Scientist: The target is a bacterial flavoprotein domain-containing protein, or possibly one domain of it: MRLVVGMSGSSGSVYGIRLLEVLKRTEIIETHLVVSRWARAAIEYETKHTLEDVHRLAAKVYDVGDLDAAISRRSFRTDGMIVAPCSVKSLSAITNARNDNLLSRAAAMHLNEGRKLVLVLREASQSLMHVRLMRDATCSGAIVIPPEDVESTVQRALEHLHPTTCLPARS

The starting design is a 79-residue minibinder: PGPFDRELERLLREFRKNIDKYLKEGPDAETLRKIRALYRQGMAILSSVEDPDLARDFRRAARMFELIDEQYEELVRAQ

A model of the two together, with the target as the first chain:
């Protein structure tokens, strides 16, 4: 099973890191990781992890500036993509087809190909802008998950991609 | 710990407090001015700090501020 994981620029690096930890332990999952410029700083600001610690959790890591990377191409077969955390900026870029970086380009490719795309929001917001963006993403076929506790959020994201995937016990 | 270490520790606490406020409540020019001032004060003494972990923690916060400041300038230009 091949998944693309994007970490975008918002608070909540713990969601992406925990997701990668769970995926690493399932071993049958080949994880392809892209981390935005903002997310690199957020990981080190919010947590004790280094960027290298996070990279070691993935099978392959891509530079967010490498627009020609395999994960952006239709010929690259995947079982889905998860963006965790998904910033408002990334949500807007994906829904408006503004694909300036590899993360948003790969996400847009998943939508355009009818592949599963799960977006884990960093915050539950009542602003009209956020509501419109969430609606537009859902209408485009994305699965939008508001943040809850880290373990439940990660579990729900994975269940949308492969309901029969054998995950570690929820304890 | 030296006097520069104690001062950077104080600055870092205020720096993180104001960064966290800015990130939680959204762009605010007054909060950003406070963050910018704390950044300059910390950078001015950083080379005199003896504790490498403290210096590292300040540099991590400084990188976050640099992205915040860059994003704010883009926001202002868009208006």
């Amino acid at each position: 099973m091949r998944l693309v994981v994007g970490m975008s620029g918002s608070s909540g690096s713990v969601y992406g890191i925990r997701l990668l930890e769970v995926l690493k332990r399932t071993e049958i999952i080949e994880t392809h990781l892209v981390v935005s410029r903002w997310a690199r700083a957020a990981i080190e600001y919010e947590t004790k992890h280094t960027l290298e610690d996070v990279h070691r959790l993935a099978a392959k890591v891509y530079d967010v500036g490498d627009l020609d990377a395999a994960i952006s191409r239709r010929s690259f077969r995947t079982d889905g993509m998860i963006v965790a955390p998904c910033s408002v900026k990334s949500l807007s870029a994906i829904t408006n087809a503004r694909n300036d970086n590899l993360l948003s380009r790969a996400a847009a490719m998943h939508l355009n190909e009818g592949r599963k795309l799960v977006l884990v929001l960093r915050e539950a917001s009542q602003s009209l802008m956020h509501v419109r963006l969430m609606r537009d993403a859902t209408c485009s076929g994305a699965i939008v998950i508001p943040p809850e506790d880290v373990e439940s959020t990660v579990q729900r994201a994975l269940e949308h991609l492969h309901p029969t995937t054998c995950l570690p016990a929820r304890s | 710990p030296g006097p520069f270490d104690r001062e950077l520790e104080r600055l870092l606490r205020e720096f993180r407090k104001n960064i966290d406020k800015y990130l939680k409540e959204g762009p605010d020019a007054e909060t950003l001015r406070k963050i910018r001032a704390l950044y300059r004060q910390g950078m001015a003494i950083l080379s005199s700090v003896e504790d490498p972990d403290l210096a590292r923690d300040f540099r991590r916060a400084a990188r976050m501020f640099e992205l915040i400041d860059e994003q704010y300038e883009e926001l202002v230009r868009a208006q």

Where do they meet?

Colleague: At the target's helical residues R37, W38, A41, A42, E44 and Y45, with loop residues S10, K48 and T50 nearby. The binder's first helix meets Y45, while its third runs along R37, W38, A41, E44 and Y45. Every structure and binding effect here is computed, not measured.

Scientist: The first trial changes the binder's R to K at positions 16 and 60, and L to Q at 23. Does the fit improve?

Colleague: No, predicted binding worsens sharply, and no reliable pose emerges. R16 hydrogen-bonds and packs with target Y45, R60 rests against E44, and L23 grazes W38 and Y45. Lysine keeps arginine's charge but lacks its flat, branched tip, which may matter.

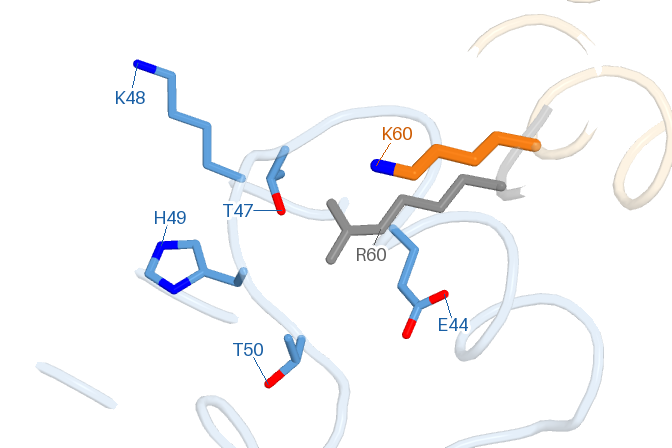
R to K at position 60 near target E44, T47 and H49, with the old side chain gray, the new one orange and target residues blue. Here and below, any dashes link polar atoms that lie close in one sampled model; some don't hold up in repeat predictions, and the text doesn't count them.

Scientist: How does R to E at 16, I to A at 19 and L to F at 67 rank?

Colleague: Far below the working design, still the starting sequence, in predicted binding. I19 packs against target Y45, and L67 against R37 and W38. Reversing one charge and shrinking I19 could leave Y45 poorly covered, but the variant's placement is uncertain.

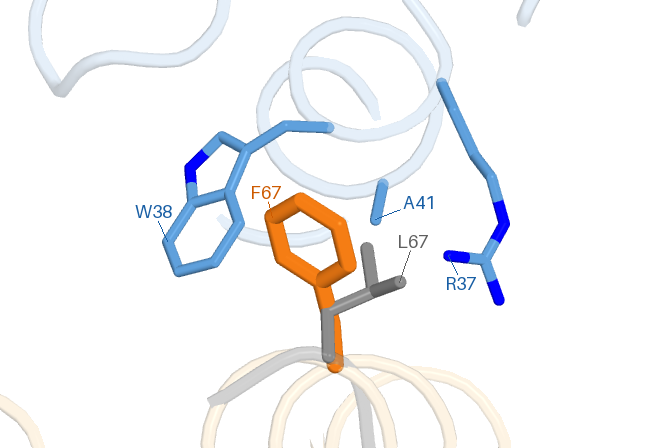
L to F at position 67, laid onto the earlier pose, beside target R37, W38 and A41.

Scientist: Could R to W at 16, I to L at 19 and L to N at 67 weaken the interaction?

Colleague: Yes, the predicted loss is large, with no dependable pose. The first two reshape the surface holding target Y45, while asparagine puts a polar group where leucine covers W38. Any of them could be responsible.

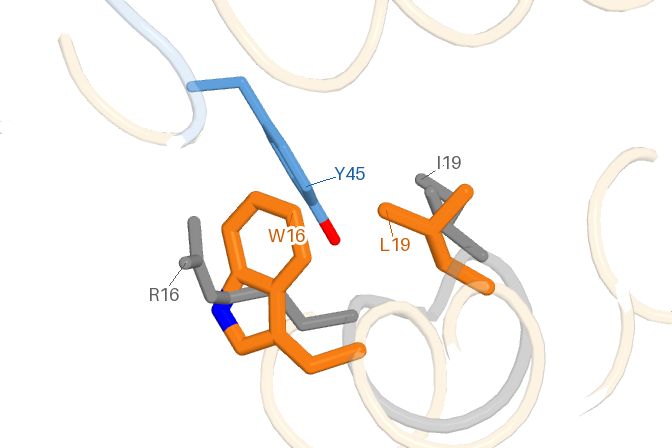
R to W at position 16 and I to L at 19, laid onto the earlier pose, around target Y45.

Scientist: After R to E at 16, R to F at 60 and L to F at 67, how does the binder compare?

Colleague: It is predicted to bind far worse, and its position is unresolved. Losing two arginines and adding a glutamate may suit a site containing target E44 poorly, and the rigid rings may be hard to accommodate.

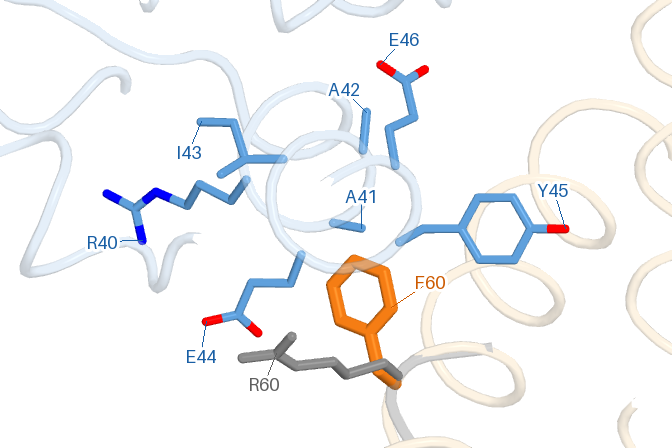
R to F at position 60, laid onto the earlier pose, near target residues R40 through E46.

Scientist: Does R to K at 60, R to H at 63 and Q to L at 71 improve complementarity?

Colleague: No, computed binding is much worse, without a trustworthy pose. R63 forms a salt bridge with target E44, which a shorter, mostly neutral histidine is unlikely to preserve. The contacts of R60 with E44 and Q71 with W38 are also at stake.

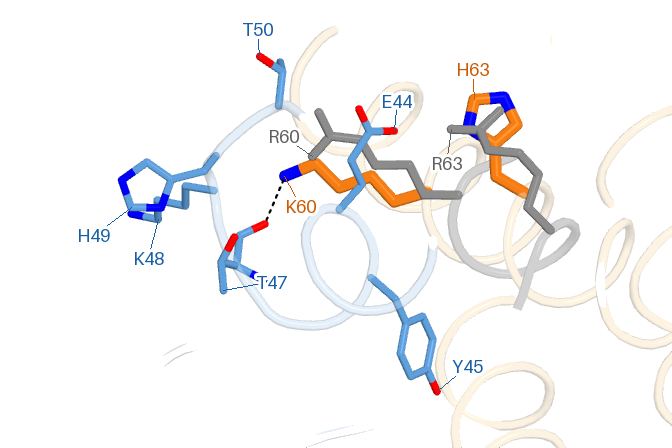
R to K at position 60 and R to H at 63, near target E44, Y45 and T47 through T50.

Scientist: Where does I to L at position 68 rank on its own?

Colleague: Far below the working design, by prediction. I68, on the third helix, packs against target W38, and the variant finds no convincing pose. Leucine has the same size but branches farther from the backbone, suggesting that shape matters here beyond hydrophobicity.

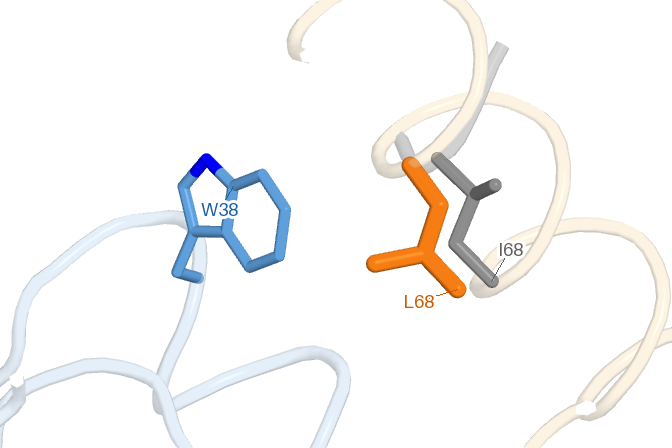
I to L at position 68 beside target W38.

Scientist: Could L to H at position 67 weaken binding?

Colleague: Yes, it is expected to weaken it greatly, leaving the pose undetermined. Leucine offers target R37 and W38 a nonpolar, branched surface, whereas histidine is flat and polar. A need for aliphatic packing would also fit the earlier F and N variants.

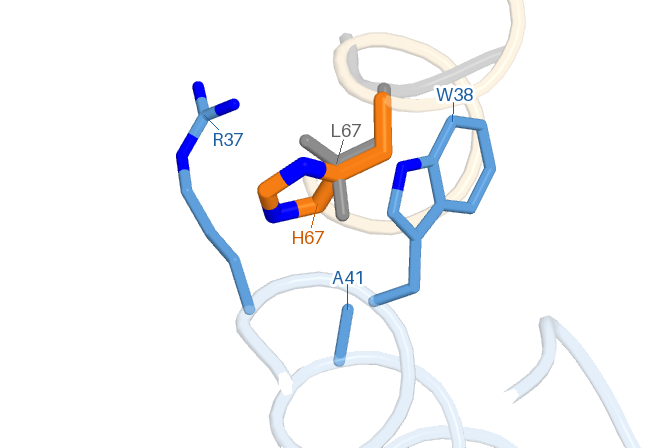
L to H at position 67 beside target R37, W38 and A41.

Scientist: How does the binder fare with M to W at position 64?

Colleague: It binds far worse in the prediction, with no settled pose. Flexible M64 lies centrally, touching target W38, A41 and Y45. A rigid double ring is probably too bulky for the space between those aromatics.

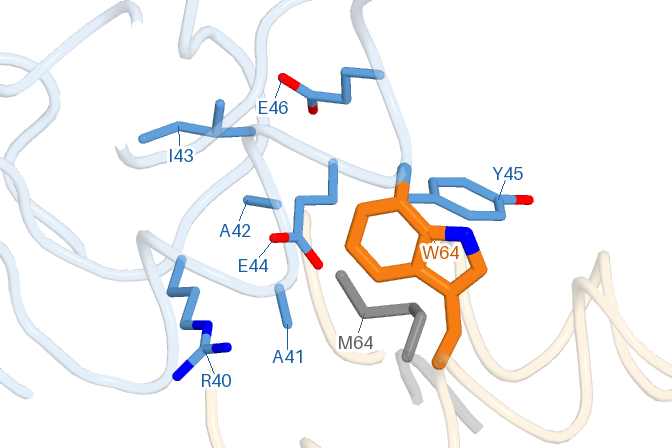
M to W at position 64 near target residues R40 through E46.

Scientist: Does R to H at 60, L to F at 67 and E to G at 70 improve the fit?

Colleague: No, modelled binding falls steeply and the pose is unreliable. Glycine removes E70's salt bridge to target R37 and tends to loosen helices. Packing against E44 and W38 may change too, so the cause isn't isolated.

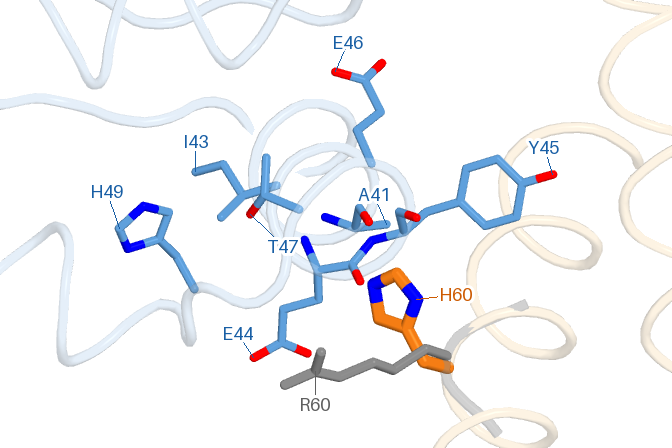
R to H at position 60, laid onto the earlier pose, near target E44, Y45, T47 and H49.

Scientist: How should F to M at 4, T to V at 31 and Q to H at 71 be ranked?

Colleague: Above the working design in predicted binding, so all three carry forward. H71 packs against target W38 as glutamine did, and its ring may suit the indole better. Positions 4 and 31, on the first and second helices, make no steady target contact before or after. The contacts don't reveal which change helps.

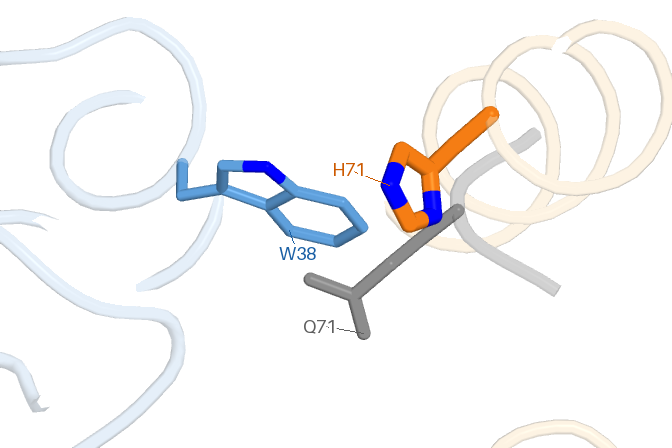
Q to H at position 71 beside target W38.

Scientist: Could I to L at 19, R to Y at 63 and H to I at 71 weaken the interaction?

Colleague: Yes, the prediction is much weaker, with no clear pose. Tyrosine cannot replace R63's salt bridge to target E44, and the other changes alter the surfaces facing Y45 and W38. Their effects can't be separated.

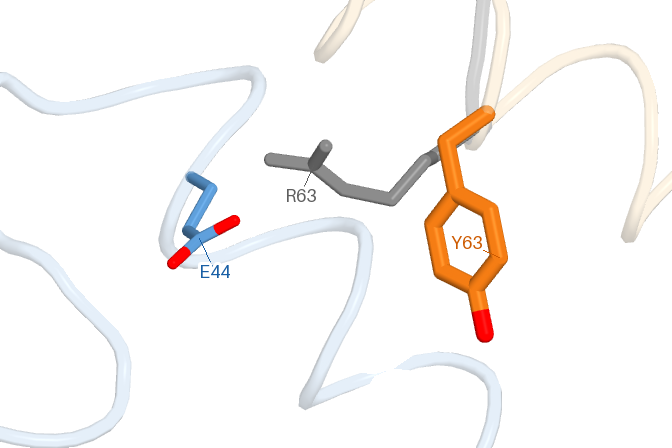
R to Y at position 63, laid onto the earlier pose, beside target E44.

Scientist: Following R to A at position 60, how does the binder compare?

Colleague: It is predicted to bind better, and becomes the working design. R60 had been packing against target E44 and hydrogen-bonding to the backbone of T47 and H49. Alanine keeps only the packing. Perhaps a small, helix-favoring residue seats more easily, outweighing the lost bonds. The earlier K, F and H variants are all bulkier, though each came with other changes.

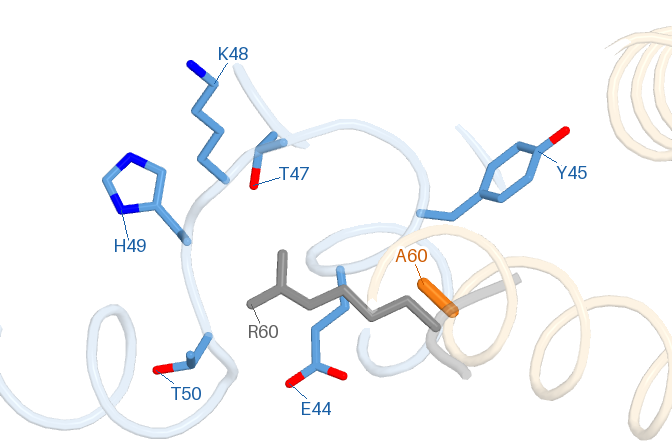
R to A at position 60 near target E44, Y45, T47 and H49.

Scientist: Does R to K at 16, R to E at 56 and M to L at 64 improve complementarity?

Colleague: No, predicted binding drops sharply, and placement becomes uncertain. M64 now touches target A42 as well as W38, A41 and Y45, and shorter, branched leucine may not span them. R16's hold on Y45 is also at risk, whereas R56 only brushes K48 and T50.

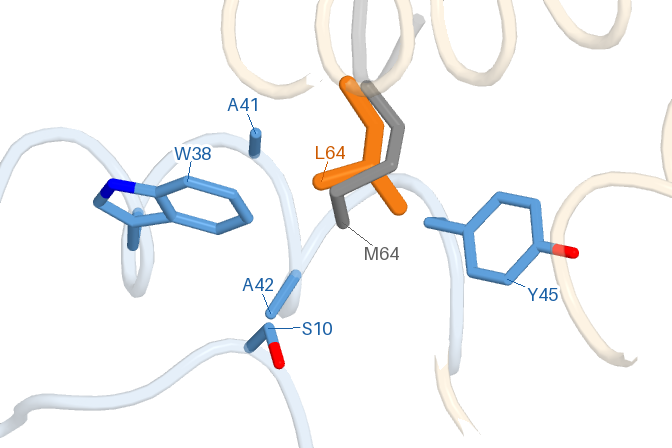
M to L at position 64 among target S10, W38, A41, A42 and Y45.

Scientist: Where does L to F at 23, A to G at 61 and M to Q at 64 rank?

Colleague: Far below the working design in computed binding, without a credible pose. L23 now rests against target S10, and A61 against Y45. Phenylalanine adds bulk, glycine removes a packing methyl, and glutamine brings polarity into a nonpolar center. Each is a plausible cost.

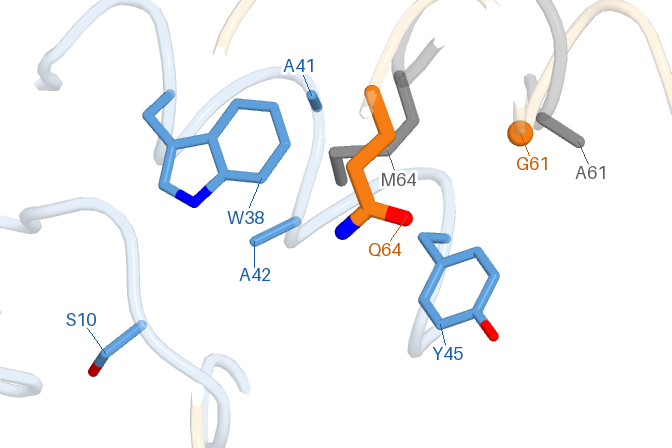
M to Q at position 64 and A to G at 61, near target W38, A41, A42 and Y45.

Scientist: Could I to R at 19, L to D at 23 and R to L at 56 weaken binding?

Colleague: Yes, a large loss is predicted, and the binder can't be reliably placed. Charges replace the nonpolar side chains against target Y45 and S10, and burying them is probably costly. Position 56 is more peripheral, though not tested alone.

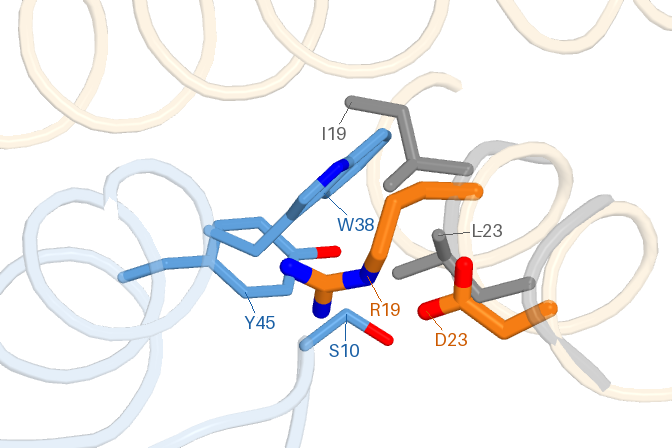
L to D at position 23 and I to R at 19, laid onto the earlier pose, near target S10, W38 and Y45.

Scientist: How does the binder compare after M to Y at position 64?

Colleague: It is expected to bind far worse. Tyrosine keeps W38, A41 and Y45, loses A42, and reaches target S10, hydrogen-bonding to its backbone. Binder R56 also gains packing and a hydrogen bond with K48. But R16's backbone hydrogen bond to Y45 disappears, as does the packing of I19 on Y45 and L23 on S10. The ring seems to push the first helix away.

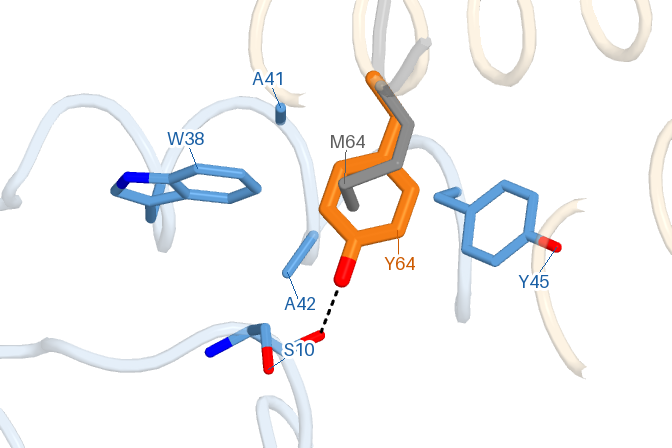
M to Y at position 64 among target S10, W38, A41, A42 and Y45.

Scientist: Does R to A at position 16 improve the fit?

Colleague: No, predicted binding is much worse. The binder's backbone still hydrogen-bonds to target Y45, but the side chain's packing and its hydrogen bond to Y45's backbone are gone. Arginine's reach and shape appear important, consistent with the K, E and W variants.

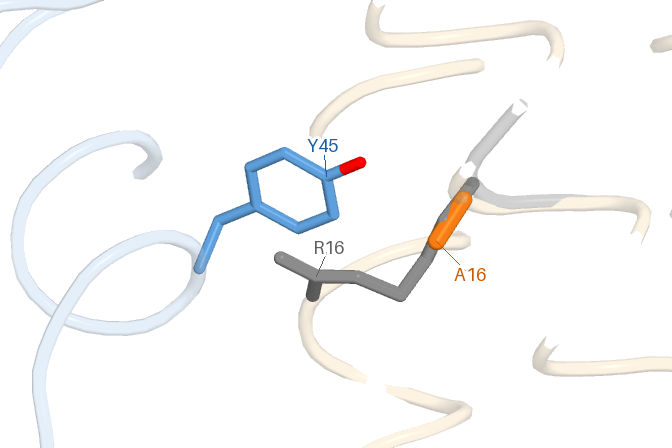
R to A at position 16 beside target Y45.

Scientist: Which design is best overall?

Colleague: The one carrying M4, V31, A60 and H71. It has a confidently modelled interface and is predicted to bind far better than the start: PGPMDRELERLLREFRKNIDKYLKEGPDAEVLRKIRALYRQGMAILSSVEDPDLARDFRAAARMFELIDEHYEELVRAQ

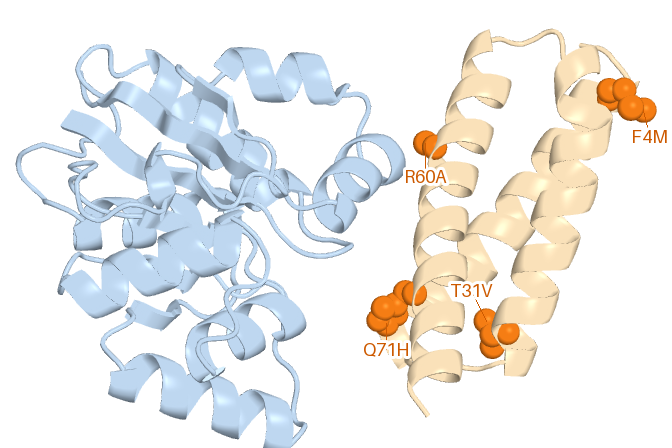
The whole final complex, with the target pale blue, the binder pale orange and side chains that differ from the start as orange spheres.

Scientist: What does this target want from a binder?

Colleague: The predictions favor close packing around its W38 and Y45. On the binder, that means flexible methionine at 64 between them, L67 and I68 against W38, and arginine at 16 bonding to Y45. I19, A61 and hydrogen-bonding D20 complete the surface around Y45, while L23 meets S10. Salt bridges from R63 to target E44 and E70 to target R37 flank this patch, though neither is tested alone.

They also favor small alanine at 60 and accept histidine at 71, whose gain is shared with M4 and V31. They argue against large rings at 64, a polar ring at 67, trimming R16, and even swapping isoleucine for leucine at 68.